The target is a FecR protein domain-containing protein from Pseudomonadaceae.

Target sequence: MACLRDLFRLAVAGLCLWPVALVAQPLPDPAGYISRVSGEALVTSRGITSELLPGQAVIEGMTLHSGPGGGLAVIFEDGTVMSFGPDSELHLERYRFTPAIGAFALEARFERGTLSIESGAITRLDPDAINLRTPDARVRVRAGHALLKVSR

Starting minibinder sequence: MLLLKFEEGGKTAKAYLEEENGRKFLLIIPSMGEKVIIYIAPANISIEKIKKDLEEAIDFLSDDAQREFAKKFIEKFIEFLEENKEEFLQ

All structures and binding effects described here were predicted by computation, and none was measured.

## Mutant 1: I37T/I38N/D53E

What I37T/I38N/D53E did to predicted binding was reduce it greatly relative to the reference, meaning the best design so far, here the starting one. Binder I37 and I38 lay in strand 4, which paired with a target strand. I37 rested against target L147, while I38 touched L148 and made backbone hydrogen bonds to L147 and K149. D53, in the binder's helix 1, formed a salt bridge with target K149 and a hydrogen bond to S151.

The mutant could not be placed on the target with confidence, so there were no new contacts to compare. Putting polar side chains against leucines plausibly undermined the pairing, but the three substitutions came together and none could be singled out. They were not kept.

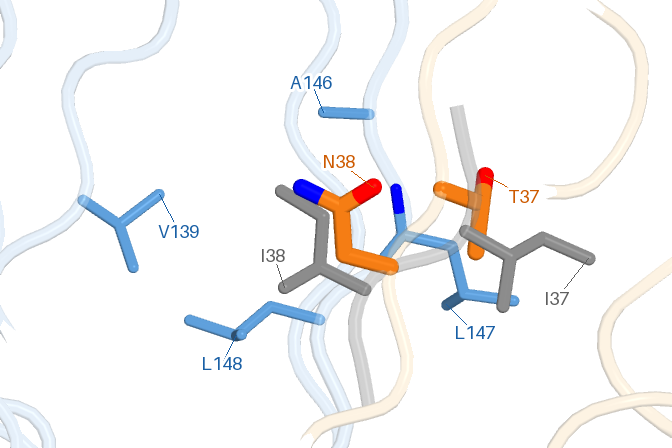
I38N and I37T laid onto the earlier design's pose near target V139, A146, L147 and L148, with old side chains in gray, new ones in orange and target residues in blue. In every panel, a dashed line is a polar contact in that particular model; only those that persist from model to model count as bonds in the text.

## Mutant 2: Y16F

For Y16F, the computed verdict was an impaired binder. Y16, in the binder's strand 2, had made no lasting contact with the target, and the substitution removed only its hydroxyl group. Even so, the mutant's position on the target was uncertain. The contacts offered no explanation, and Y16 stayed.

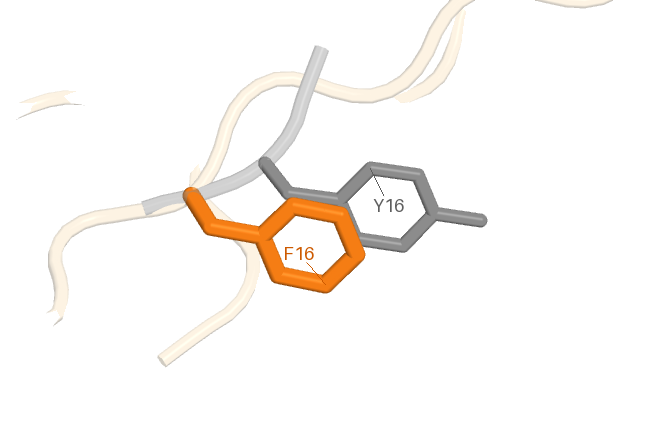
Y16F, with no target residue close enough to be drawn.

## Mutant 3: E34D/K35V/I37M

As I read the prediction, E34D/K35V/I37M was a gain for binding. Binder residue 34, in the loop before strand 4, only grazed target H145 as either glutamate or aspartate. Within the strand, V35 lay against H145 as K35 had, and M37 took over from I37 against target L147. Elsewhere, binder D53 lost its salt bridge to K149.

Since the partners of the substituted residues were unchanged, any benefit may have come from a better fit. Valine favors strands and offers a compact nonpolar surface to a histidine ring, while flexible methionine can mold itself around a leucine. The credit belonged to the set, and this mutant became the reference.

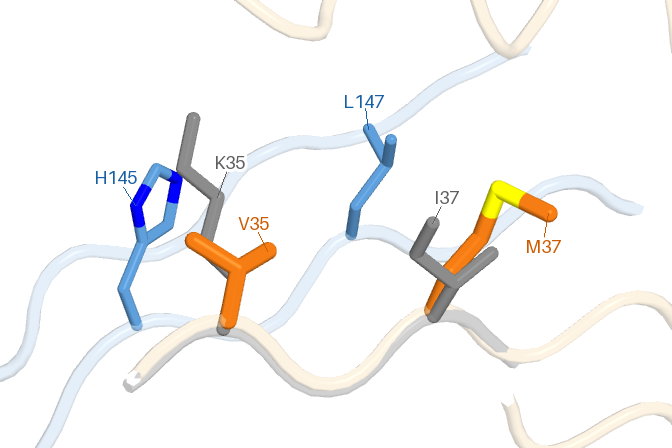
K35V and I37M beside target H145 and L147.

## Mutant 4: D53E

What D53E did to modelled binding was weaken it. From helix 1, binder D53 had touched target K149 and hydrogen-bonded to S151. E53 kept both interactions and also leaned against S151, but binder E56 lost its salt bridge to K149.

Glutamate carries the same charge as aspartate on a side chain one methylene longer. That extra reach may have disturbed the arrangement of the binder's acidic groups around the lysine, a reminder that a conservative substitution can cost a neighbor its interaction. D53 was retained.

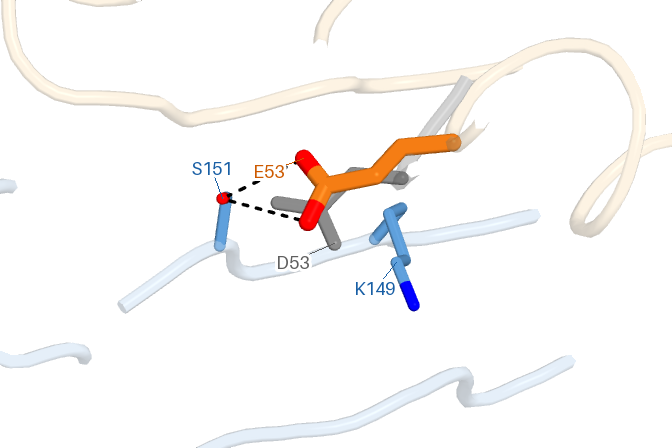
D53E beside target K149 and S151.

## Mutant 5: S62K/K85R

The S62K/K85R mutant was expected to bind much more strongly than the reference. Binder position 62 sat in a loop and position 85 in helix 2, and neither made sustained contact with the target before or after substitution. The interface did shift elsewhere: binder P42 came to rest against target R152, while I40 lost contact with target D136 and F60 with target F84.

These small rearrangements did not account for so large a gain. An indirect effect on the binder's shape or charge was possible, but the two substitutions were never tested apart. Both were carried into the new reference.

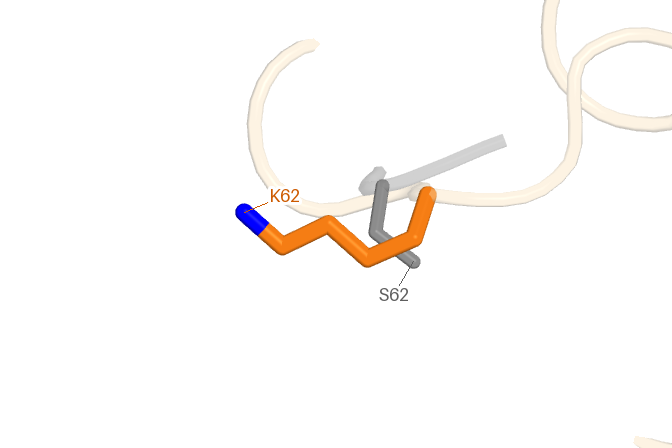
S62K, with no target residue near enough to be shown.

## Mutant 6: V35D

V35D was predicted to leave the binder far less able to bind the target. V35, in strand 4, had presented a nonpolar surface to target H145. D35 still touched that histidine and now hydrogen-bonded to it, and binder I40 picked up a contact with target V150.

On contacts alone this would have looked like progress. However, aspartate is a poor strand former, and partly burying its carboxylate means stripping away water, a cost that a hydrogen bond may not repay. Either effect could have outweighed the added contacts. The reference kept V35.

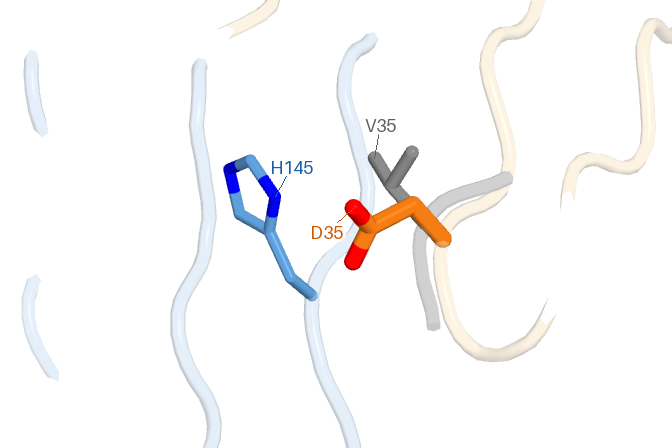
V35D beside target H145.

## Mutant 7: V35D/M37I/Y39L

What V35D/M37I/Y39L did to computed binding, relative to the reference, was reduce it sharply. All three substitutions lay along the binder's strand 4. V35 and M37 had sat firmly against target H145 and L147, whereas D35 and I37 only brushed them. Y39 had reached both K149 and S151, but the smaller L39 reached only K149.

The loosening extended further. Binder R23 lost its hydrogen bond to the backbone of target P135 and its salt bridge to D136, and P42 parted from target R152. Because V35D alone had already caused a large predicted loss, this mutant said little about the separate costs of M37I and Y39L. None of the three was adopted.

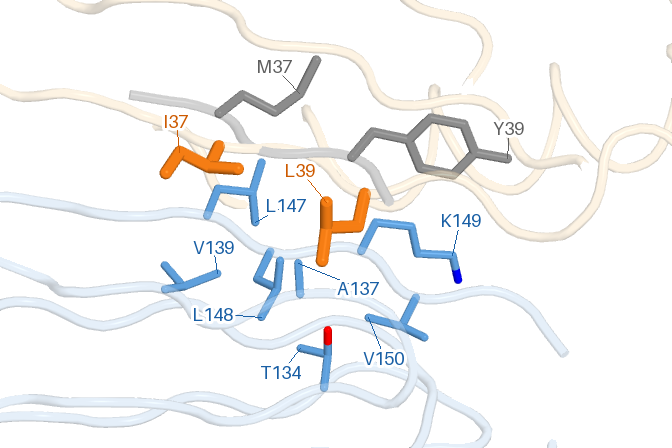
Y39L and M37I with target T134, A137, V139, L147, L148, K149 and V150.

## Mutant 8: Q90N

The modelled verdict on Q90N was an equivalent binder. The substitution shortened an amide side chain at the binder's C-terminus, where neither glutamine nor asparagine engaged the target in any lasting way. So mild a change away from the interface had little obvious means of mattering, and the reference stood.

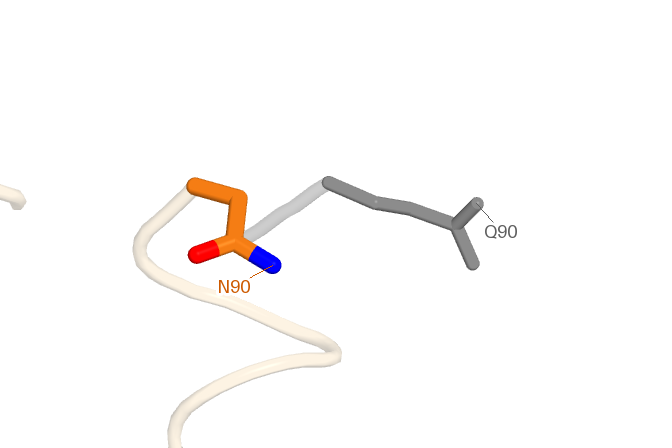
Q90N, with no target residue within drawing range.

## Mutant 9: I38M

As I read the models, I38M was a loss for binding. In the middle of strand 4, binder I38 had nestled against target L148 while its backbone hydrogen-bonded to L147 and K149. M38 preserved all of this and also reached target V139.

The lost contact one might have looked for was not there, so the cause had to be inferred. Isoleucine branches at its beta carbon, which favors an extended backbone, and it has less freedom to give up on binding than methionine does. This site seemed to prefer a compact, branched hydrophobic group over extra reach. I38 was kept.

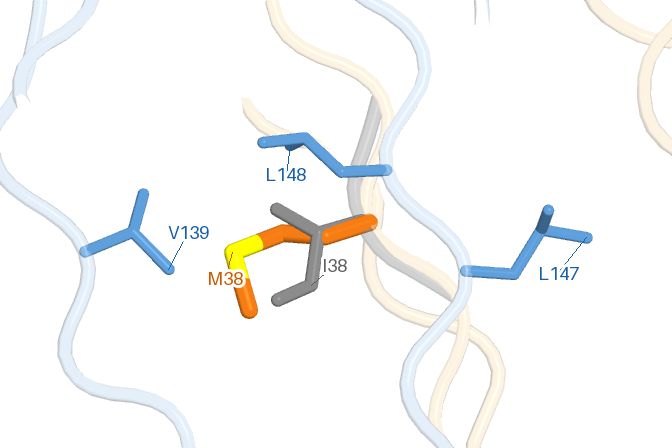
I38M beside target V139, L147 and L148.

## Mutant 10: P30Q

What P30Q did to predicted binding was strengthen it. Position 30, in the binder's strand 3, had no persistent target contact as proline or glutamine. The only change noted at the interface was that binder R23 lost its hydrogen bond to the backbone of target P135, which did not explain a gain.

Proline lacks a backbone amide hydrogen and restricts the chain's geometry, so replacing it may have let the binder's own sheet settle more comfortably. This mutant became the reference.

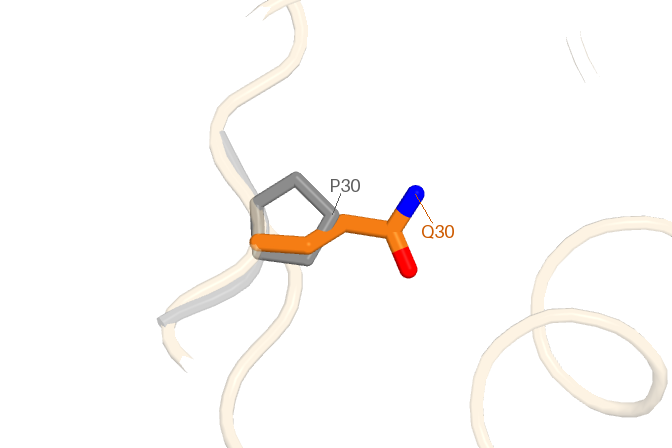
P30Q, with no target residue close enough to appear.

## Mutant 11: E20K

The E20K mutant was expected to bind about as well as the reference. Binder E20, in strand 2, had made only glancing contact with target D136, and K20 did the same. Reversing a charge near an aspartate might seem useful, but no salt bridge appeared, and water probably screened such a peripheral interaction. The substitution was not carried forward.

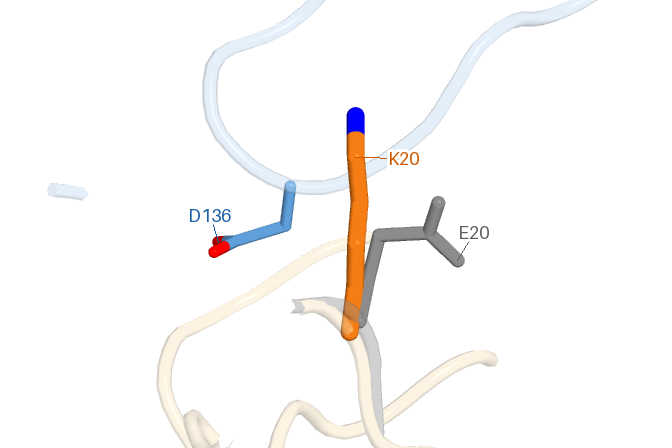
E20K near target D136.

## Mutant 12: V35D/I38S

V35D/I38S was computed to leave the binder much less able to bind the target. In strand 4, D35 lay against target H145 as V35 had. S38 maintained the backbone hydrogen bonds to L147 and K149 but lost the side-chain contact that I38 had made with L148.

Serine was presumably too small and polar to cover that leucine. Its share of the loss remained unknown, though, because V35D had been so costly by itself. Both substitutions were discarded.

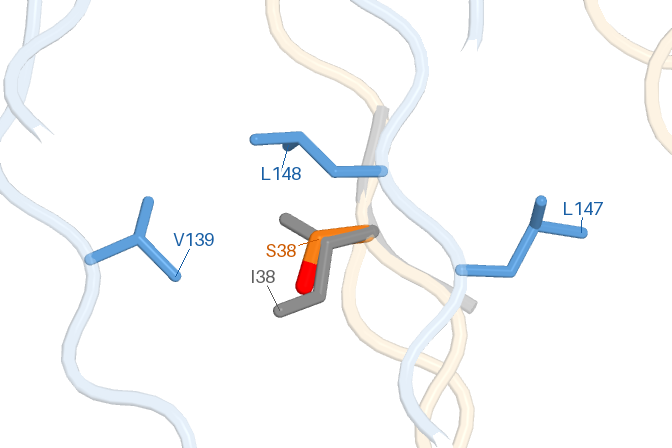
I38S beside target V139, L147 and L148.

## Mutant 13: I40T

What I40T did to modelled binding, relative to the reference, was reduce it. Binder I40, farther along strand 4, had touched target L148 and made backbone hydrogen bonds to K149 and S151. T40 kept the hydrogen bonds but no longer reached L148.

This was an informative comparison, since threonine is also beta-branched and suits a strand, yet is smaller and polar. The loss therefore pointed to the hydrophobic contact, which backbone pairing apparently could not replace. I40 remained.

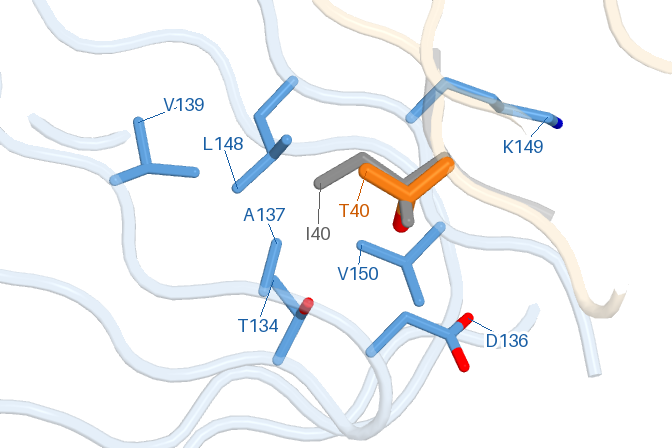
I40T with target T134, D136, A137, V139, L148, K149 and V150.

## Mutant 14: K14E/I50V/I58A

For K14E/I50V/I58A, the predicted verdict was a binder on par with the reference. K14E reversed a charge in the binder's strand 2, while I50V and I58A trimmed side chains in helix 1. None of these positions held a target contact before or after. Binder A57 newly touched target K149, perhaps through a small shift of the helix, without evident benefit. The reference was unchanged.

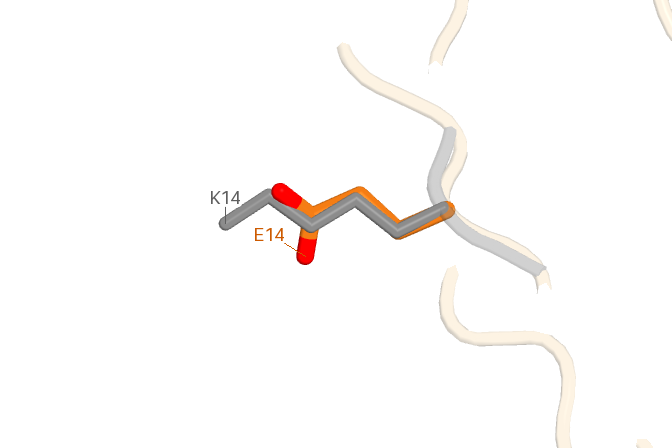
K14E, with no target residue near enough to be drawn.

## Mutant 15: Y16F/K52E/I58A

By my reading of the prediction, Y16F/K52E/I58A made essentially no difference to binding. Binder position 16 in strand 2 and positions 52 and 58 in helix 1 had no regular target contact with either the old or the new side chains. Binder R23 regained its hydrogen bond to the backbone of target P135, and A57 again touched K149.

Y16F alone had been unfavorable in the starting design, so its effect may have depended on the surrounding sequence or been offset here. These substitutions were not kept.

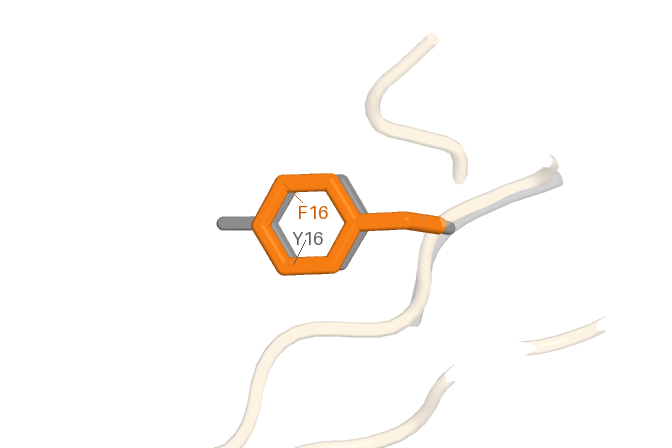
Y16F, with no target residue close enough to be shown.

## The best design

The best design was mutant 10, which carried P30Q/E34D/K35V/I37M/S62K/K85R. It had a confidently modelled interface and was predicted to bind far better than the starting design.

Final sequence: MLLLKFEEGGKTAKAYLEEENGRKFLLIIQSMGDVVMIYIAPANISIEKIKKDLEEAIDFLKDDAQREFAKKFIEKFIEFLEENREEFLQ

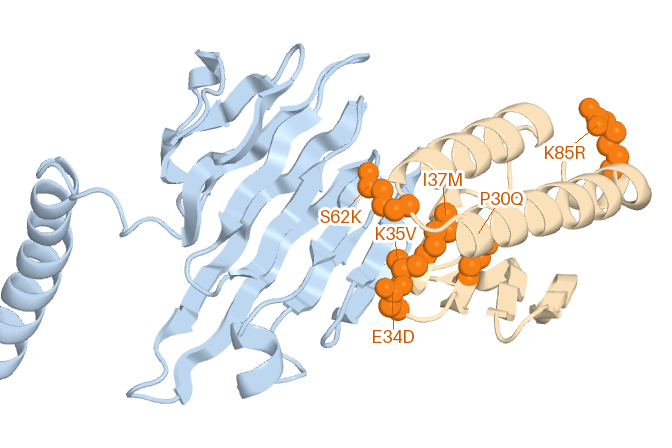
The whole final complex, with the target in pale blue, the binder in pale orange and the side chains that differ from the start as orange spheres.

## What the target wants from a binder

The predictions favored a binder strand paired with target residues H145 to S151 through the backbones of V36, I38 and I40. Against target L148 they favored branched hydrophobic side chains, with isoleucine preferred to methionine at 38 and to threonine at 40. On the strand's other face, the best design placed V35 against H145, M37 against L147 and Y39 across K149 and S151, although the individual merits of M37 and Y39 were not isolated.

Around this strand, the favored arrangement had binder D53 hydrogen-bonding to target S151 and E56 forming a salt bridge with K149. Binder F60 and L61 added nonpolar cover over L147, with F60 also reaching G85 and T114. Binder R23 paired with target D136, F25 lay against D136 and A137, and P42 met R152. Of these supporting positions, only 53 was varied. Away from the interface, the models also favored Q30 and the K62/R85 pair, for reasons the contacts did not reveal.

The predictions argued against aspartate at 35, which featured in a large loss every time it appeared, against small polar side chains facing L148, and against lengthening D53 to glutamate, even where a substitution brought an extra contact.